The target was an HPr domain-containing protein from Planctomycetales, possibly a single domain of a larger protein.

Target sequence: METGNQPKATRAVEVKNPQGLHLRPGEAFARTASEFKSTIEVISGDRRVDGKSLLDIATLGASQGTQLEIEAHGPDAEVAVEVLAKIVETTSVDELTKEP

Starting binder, a 79-residue minibinder: SKYEREIASLYKQIKMLRQHRKDFKQYIKDNKGSKVKADKAKVKRYKGLIKEVYIKIKKIKKQIKVVKPKLKIDRLLNN

Computed backbone of the complex, before any changes:
Amino acid sequence: METGNQPKATRAVEVKNPQGLHLRPGEAFARTASEFKSTIEVISGDRRVDGKSLLDIATLGASQGTQLEIEAHGPDAEVAVEVLAKIVETTSVDELTKEP
Amino acid sequence: SKYEREIASLYKQIKMLRQHRKDFKQYIKDNKGSKVKADKAKVKRYKGLIKEVYIKIKKIKKQIKVVKPKLKIDRLLNN
Repeated sequence: METGNQPKATRAVEVKNPQGLHLRPGEAFARTASEFKSTIEVISGDRRVDGKSLLDIATLGASQGTQLEIEAHGPDAEVAVEVLAKIVETTSVDELTKEP
Repeated sequence: SKYEREIASLYKQIKMLRQHRKDFKQYIKDNKGSKVKADKAKVKRYKGLIKEVYIKIKKIKKQIKVVKPKLKIDRLLNN
């Protein structure tokens, strides 16, 4: 059986955080994404950015209601998209994610 | 055209990065004297992010310099 060396997972999500995916929620997203081995990308319209880069995510300008796609490639891709989708869909990401 | 949309997106990215840099600088100003370990760590992190914003803006400006001539040529060839 031929299987890919890098599993792929995708998840379409809507930004439900009132603050969108800018600075504070974006930091939570990027920090969480960095804990996975998979590469992570966030797609918004014609933009595709590194999901582990806070500043790249911030340049998306993804406000509440924005439709995004989370794409992951790697050994933990399915778990990664699932966890990250919850961050995008959570209304108070900063309050749900501890930050020292 | 596609080049016009690309240039507009690049300028929008610069605008967003400049606002984030302003927010980082404000946080640092408000917290520079704090003795709280977490505040000090965030100040240090934000100082690093300011340097990265500078680099990203410079890269985006370079992209704009590449695209603008292409737009001019595209307009000449396609009316």

All structures and binding effects were predicted by computation, not measured.

The first variant carried Lys56Ala in helix 2 of the binder, and its predicted effect was negative. The substitution cut a long, positively charged side chain back to a methyl group. Neither the variant nor the starting design could be placed on the target with confidence, so there were no contacts to explain the decline. The starting design remained the reference, the best design so far and the parent of the next variant.

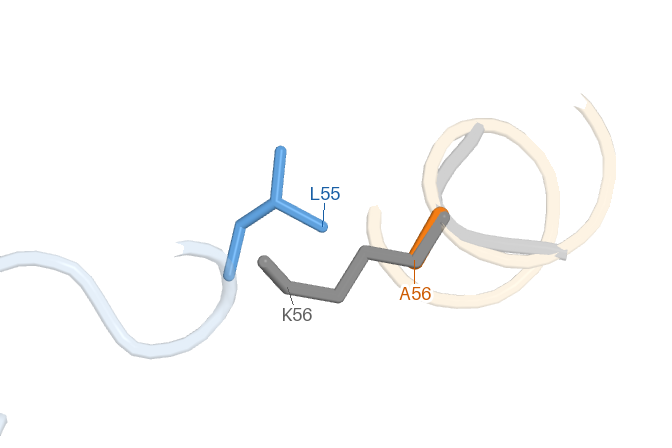
Lys56Ala near target Leu55, with the old binder laid onto the new pose; in the close-ups, the old side chain is gray, the new one orange and target residues blue. In every panel, a dashed line is a polar contact in that particular model; a bond that most other predictions lack is treated as absent in the text.

Gln13Ala, in helix 1, had an essentially neutral predicted effect. It removed a polar amide in favor of a small residue that suits helices well. The binder's position on the target stayed uncertain, and the substitution was not kept.

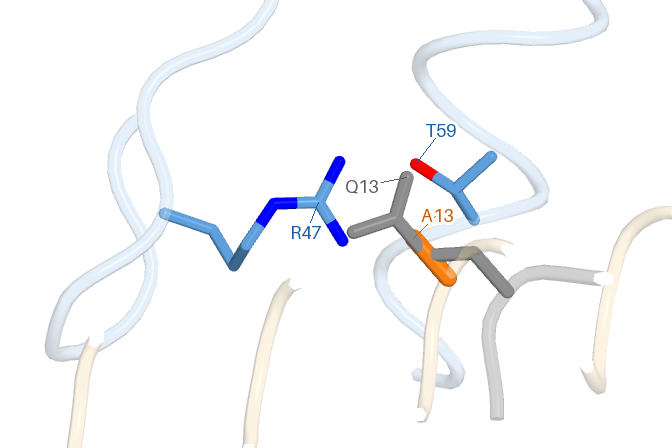
Gln13Ala, shown with target Arg47 and Thr59.

For Gln13Phe, at the same position, the predicted effect was negative. Since alanine had been tolerated, the bulk or hydrophobicity of the ring was a likelier cause than the loss of the amide. Without a reliable model of the complex, this could not be traced to any contact.

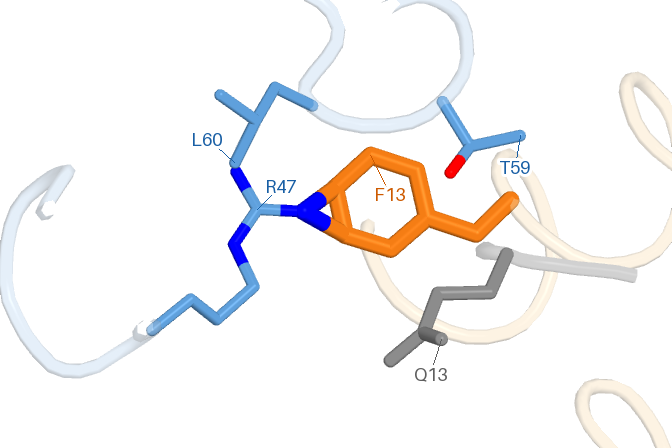
Gln13Phe, shown with target Arg47, Thr59 and Leu60.

Leu49Pro gave a negative predicted effect. Proline has no backbone amide hydrogen to donate and tends to kink a helix, so it may have disturbed helix 2 as well as removing a hydrophobic side chain. The binding mode was still undefined, and Leu49 stayed.

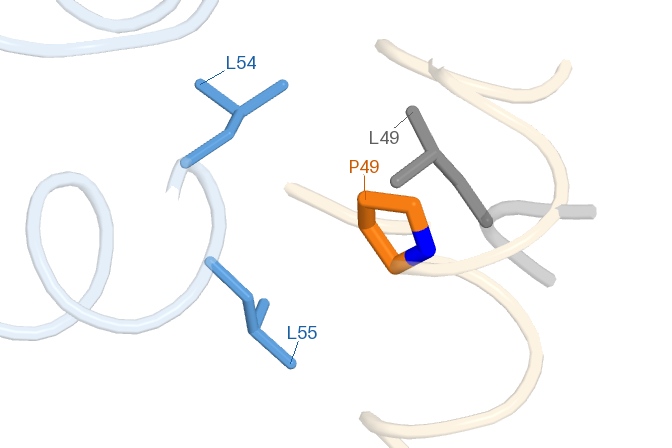
Leu49Pro, shown with target Leu54 and Leu55.

The predicted effect of Glu52Arg/Lys56Glu was negative. These substitutions reversed the charges of two residues about a turn apart on helix 2. No dependable arrangement with the target emerged, and their separate contributions could not be resolved, although replacing Lys56 had also been unfavorable with alanine.

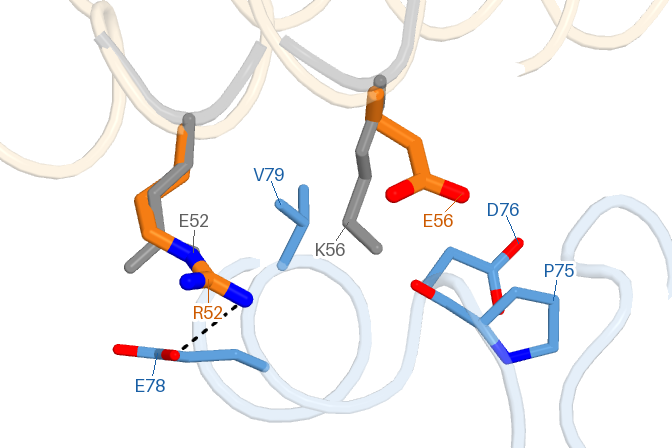
Glu52Arg/Lys56Glu, with the old binder laid onto the new pose and target Pro75, Asp76, Glu78 and Val79 drawn.

With His20Asp, in helix 1, the predicted effect was negative. Aspartate is short, charged and a poor helix former, and any of these properties could have counted against it. The complex was again too uncertain for contacts to settle the matter, so the starting design continued as the reference.

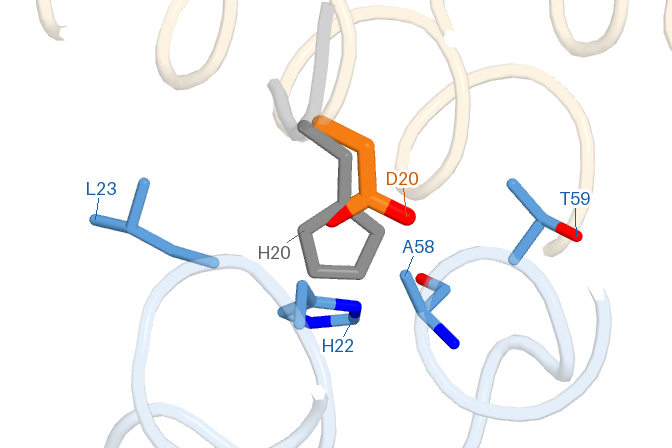
His20Asp, shown with target His22, Leu23, Ala58 and Thr59.

Lys42Arg, in helix 2, had a strongly positive predicted effect. The binder now took up a well-defined position, in which Arg42 formed a salt bridge with Glu27 on a target helix. The substitution preserved the positive charge, so the gain probably came from the shape of the side chain. Arginine reaches slightly farther than lysine, and its flat guanidinium group can engage both oxygens of a carboxylate. This variant became the reference.

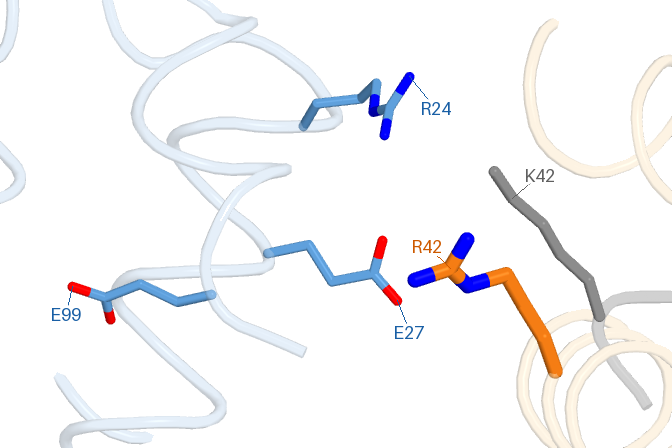
Lys42Arg, shown with target Arg24, Glu27 and Glu99.

Leu17Pro/Arg42Asn produced a large negative predicted effect. In the reference, binder Leu17 lay against target Leu55 and Thr59, while binder Arg42 paired with target Glu27. The variant put a proline into helix 1 and a short, neutral amide in place of the arginine, and it no longer had a clear binding mode. Either substitution could plausibly have been responsible.

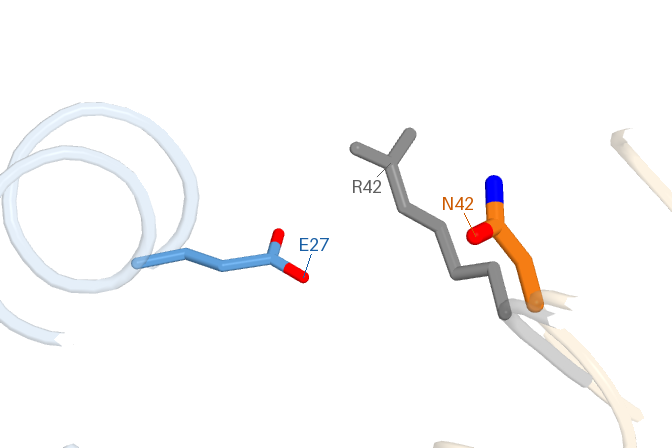
Arg42Asn near target Glu27, with the variant laid onto the earlier design's pose.

For Tyr46His, the predicted effect was strongly negative. Tyr46, a turn along helix 2 from Arg42, had both rested against target Glu27 and hydrogen-bonded to it. With histidine there, the binder could not be positioned reliably. Histidine can form hydrogen bonds too, but its smaller ring probably lacked the reach and surface of tyrosine. This single substitution suggested that Arg42 alone was not enough to hold the binder at Glu27.

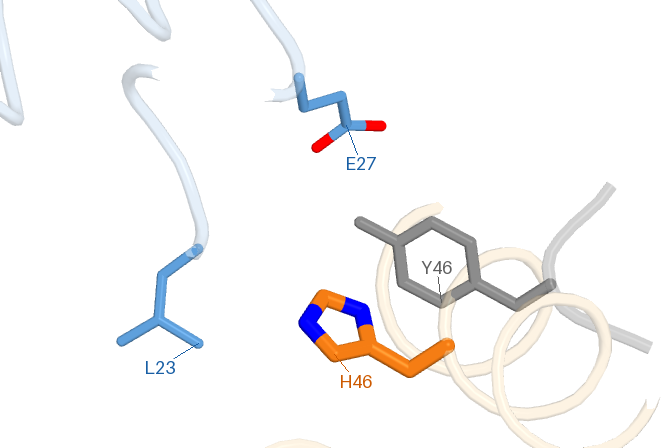
Tyr46His, shown with target Leu23 and Glu27.

Tyr46Asn/Val53Met had a large negative predicted effect. Asparagine replaced the ring and hydroxyl that had engaged target Glu27, and a longer, more flexible methionine replaced the valine that had touched target Leu55. The defined binding mode was lost. Given the histidine result, removing Tyr46 may have been sufficient, so the variant said little about methionine at position 53.

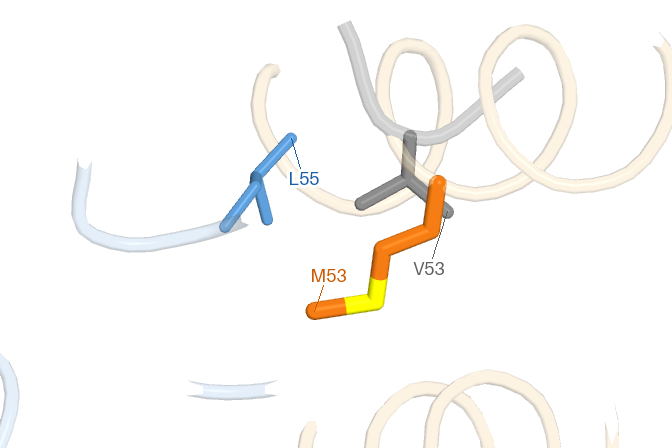
Val53Met, shown with target Leu55.

The predicted effect of Leu17Gln/Phe24Arg, both in helix 1, was strongly negative. Binder Phe24 had covered a hydrophobic patch formed by target Leu23, Leu54 and Leu55, and binder Leu17 had met Leu55 and Thr59 beside it. The variant had no trustworthy placement on the target. Polar and charged groups are costly to bury against leucines, which could explain the result, although the blame could not be divided between the two. The Lys42Arg design remained the reference.

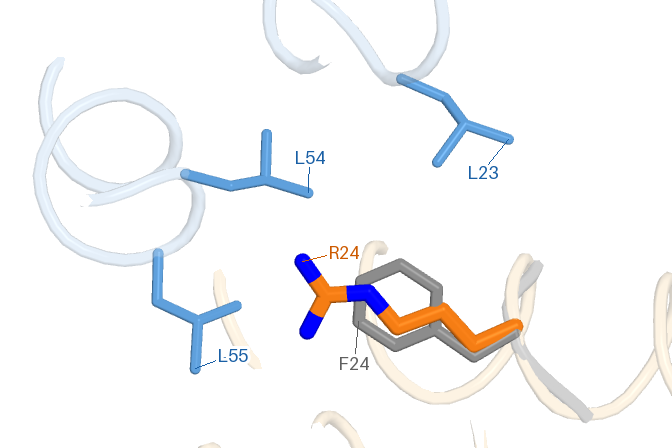
Phe24Arg near target Leu23, Leu54 and Leu55, with the variant laid onto the earlier design's pose.

Lys12Phe gave a positive predicted effect. Lys12, in helix 1, had only grazed target Leu60 and Gly61, whereas the phenylalanine settled against Gly61, in the loop just after a target helix. Glycine has no side chain and leaves its backbone exposed, which probably offered a flat ring a better resting place than it did a flexible, charged lysine. Phe12 joined Arg42 in the new reference.

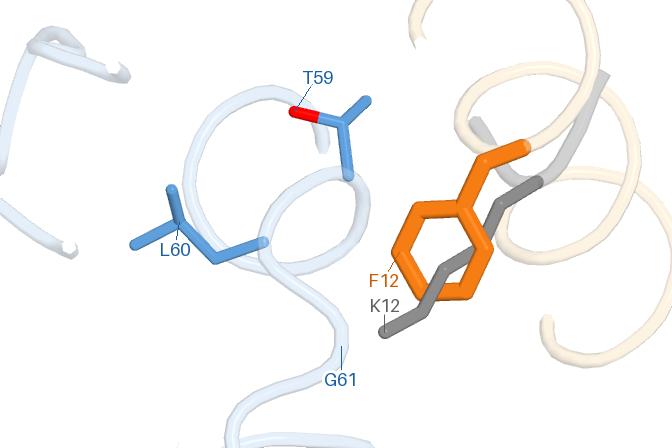
Lys12Phe, shown with target Thr59, Leu60 and Gly61.

Ile60Arg was roughly neutral in its predicted effect. Ile60, in helix 2, had made no consistent contact with the target. The arginine came close to the like charge of Arg47 on a target strand, and binder Lys56 lost its packing against target Asp56. Both changes looked unfavorable, so the contacts did not account for the lack of a penalty. The substitution was not carried forward.

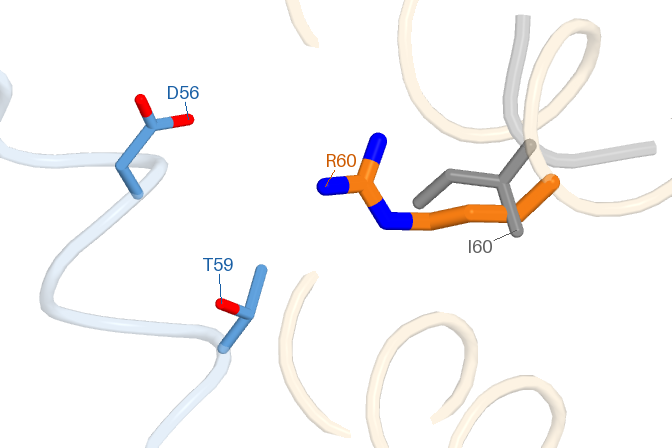
Ile60Arg, shown with target Asp56 and Thr59.

Asp39Asn left the prediction essentially unchanged. It removed a negative charge from helix 2 while keeping a side chain of similar size. Neither residue had a lasting contact with the target, which fit the neutral result, and the reference kept Asp39.

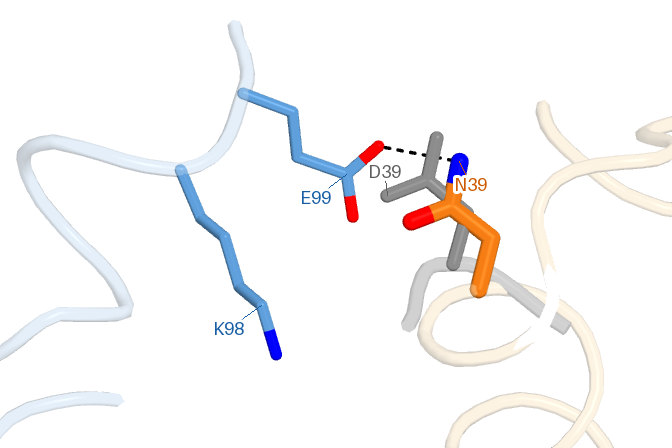
Asp39Asn, shown with target Lys98 and Glu99.

For the reversion Arg42Lys, the predicted effect was negative. Arg42 had formed its salt bridge with target Glu27 while lying against target Arg24, despite their like charges. Lysine made only marginal contact with Glu27. Elsewhere, binder His20 lost its contact with target His22 and its hydrogen bond to the backbone of target Leu23. The result supported the inference that this position needed the geometry of arginine as well as its charge, and Arg42 was retained.

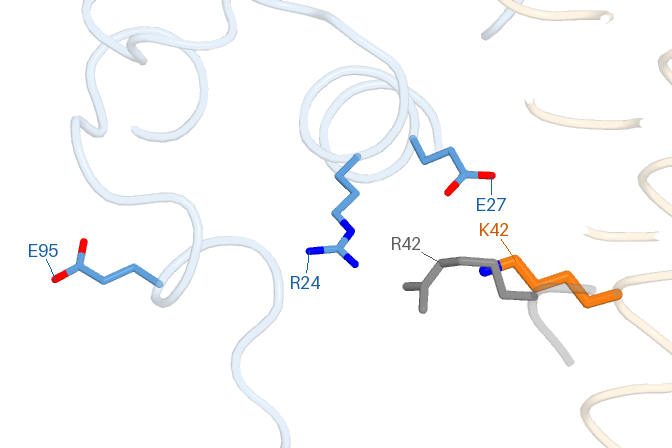
Arg42Lys, shown with target Arg24, Glu27 and Glu95.

Phe12Asn/Arg42Tyr had a negative predicted effect. Asn12 gave up the contact with target Gly61. Tyr42 lay against target Glu27 and Pro100 and hydrogen-bonded to the backbone of target Lys98, and binder Ala41 also reached Pro100. However, the Arg42 salt bridge was gone, along with the hydrogen bonds from binder Tyr46 to Glu27 and from binder His20 to the target Leu23 backbone. Binder Phe24 also lost touch with target Leu54. The new contacts near the target's C-terminus apparently did not make up for these losses, though neither substitution could be singled out.

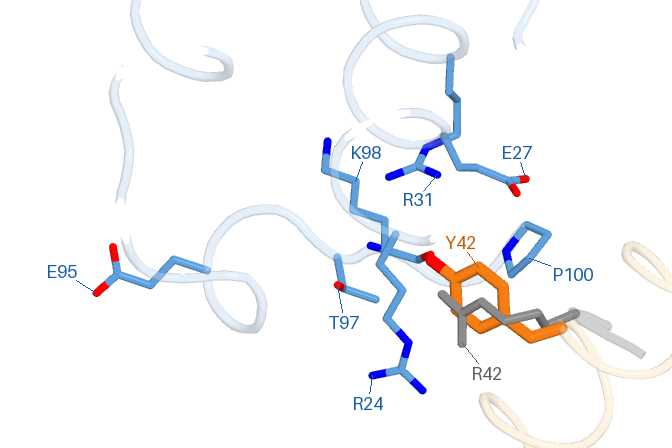
Arg42Tyr, shown with target Arg24, Glu27, Arg31, Glu95, Thr97, Lys98 and Pro100.

With Met16Glu/His20Ile, both in helix 1, the predicted effect was positive. Glu16 kept the methionine's contact with target Gly61 and added one with Thr59. His20 had touched target His22, Leu23 and Ala58 and hydrogen-bonded to the Leu23 backbone. Ile20 gave up His22 and the hydrogen bond, but held on to Leu23 and Ala58 and reached Leu54. Binder Tyr46 also gained contact with target Leu23. Fuller nonpolar coverage of the leucine patch was a plausible explanation, but neither substitution was tried alone. Both were carried into the new reference.

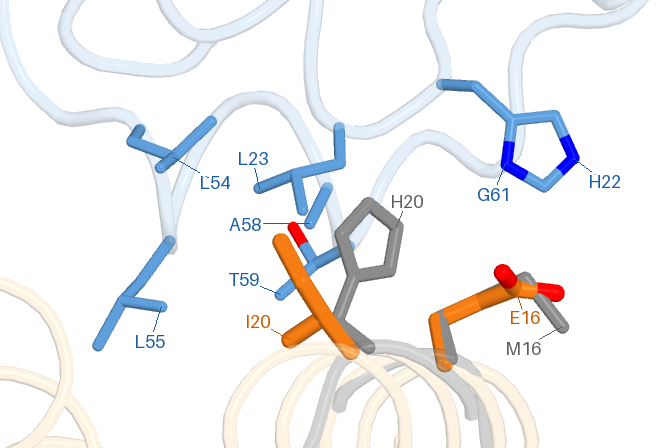
Met16Glu/His20Ile, shown with target His22, Leu23, Leu54, Leu55, Ala58, Thr59 and Gly61.

The predicted effect of Tyr46Ile/Lys56Tyr was strongly negative. Binder Tyr46 had rested on target Leu23 and Glu27 and hydrogen-bonded to the latter, whereas Ile46 made no stable contact. Binder Lys56 had lain along target Leu55 and Asp56, forming a salt bridge with the aspartate. Tyr56 touched Leu55 and Thr59 and offered Asp56 only a hydrogen bond. In helix 1, Glu16 lost target Thr59 and Ile20 lost target Leu23. The pairing with both acidic target residues had thus been weakened at once, which probably explained the large drop, and the variant was discarded.

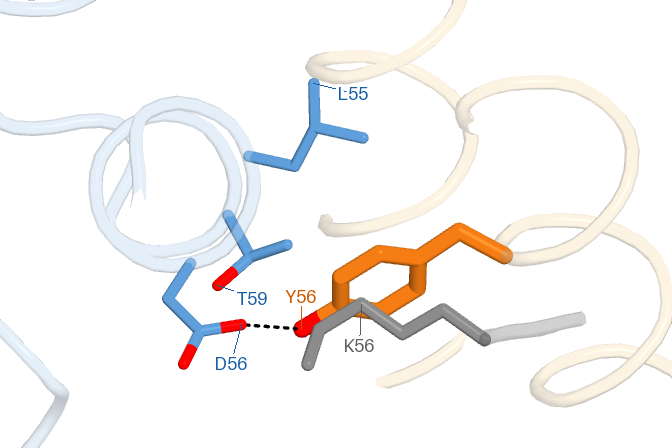
Lys56Tyr, shown with target Leu55, Asp56 and Thr59.

Ile60Arg, now made in the reference containing Glu16 and Ile20, had no appreciable predicted effect. As before, it replaced a residue with no steady role at the interface by one close to the like-charged target Arg47, and binder Lys56 lost its packing against target Asp56. Binder Ile20 gained contact with target Leu55 while binder Leu17 lost it. The reshuffling brought no net benefit, and Ile60 stayed.

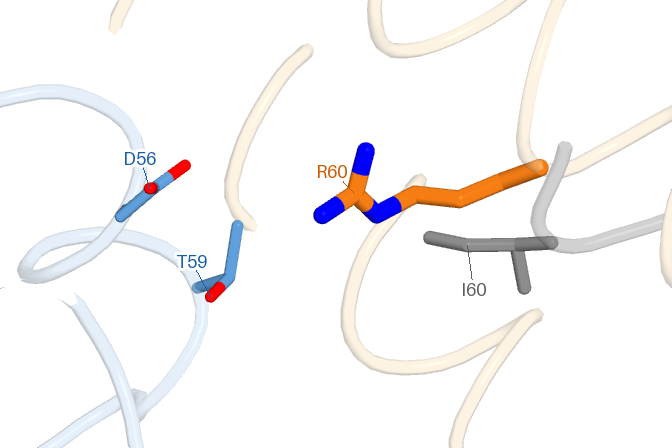
Ile60Arg, shown with target Asp56 and Thr59.

The best design overall was Lys12Phe/Met16Glu/His20Ile/Lys42Arg. Its predicted effect relative to the starting design was strongly positive, and its interface was modelled with confidence.

Final sequence: SKYEREIASLYFQIKELRQIRKDFKQYIKDNKGSKVKADKARVKRYKGLIKEVYIKIKKIKKQIKVVKPKLKIDRLLNN

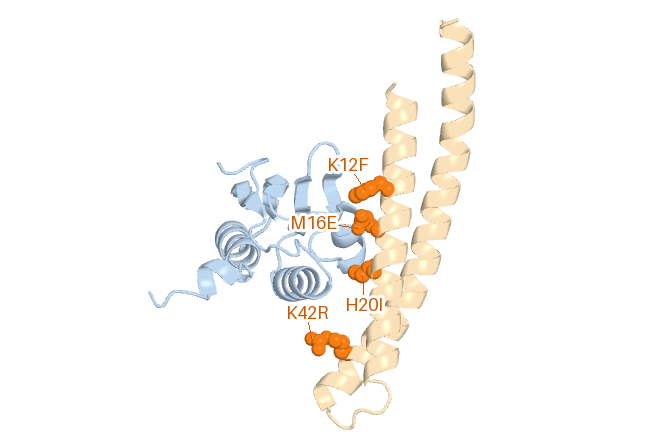
The whole final complex, with the target in pale blue, the binder in pale orange and the side chains that differ from the start as orange spheres.

The predictions favored a binder that covered the target's Leu23, Leu54 and Leu55 with nonpolar side chains. Leu17, Ile20 and Phe24 supplied these from helix 1, and Leu49 and Val53 met Leu55 from helix 2, although their individual contributions were mostly not isolated. At the edge of this patch, an aromatic ring at binder position 12 suited target Gly61. Binder Glu16 lay against target Thr59 and Gly61, and binder Gln13 against target Arg47 and Thr59.

The predictions also favored specific partners for the acidic residues flanking the patch. Target Glu27 was best served by arginine at binder position 42 and by the ring and hydroxyl of tyrosine at 46, the two clearest preferences, with binder Arg45 adding another salt bridge. Target Asp56 paired with binder Lys56, and every variant that replaced this lysine fared worse. The changes to avoid were replacing Arg42, even with lysine, replacing Tyr46, putting proline in the helices, adding a bulky ring at position 13, and bringing charged side chains onto the leucine patch. Asparagine at binder position 39 and arginine at 60 offered no predicted gain.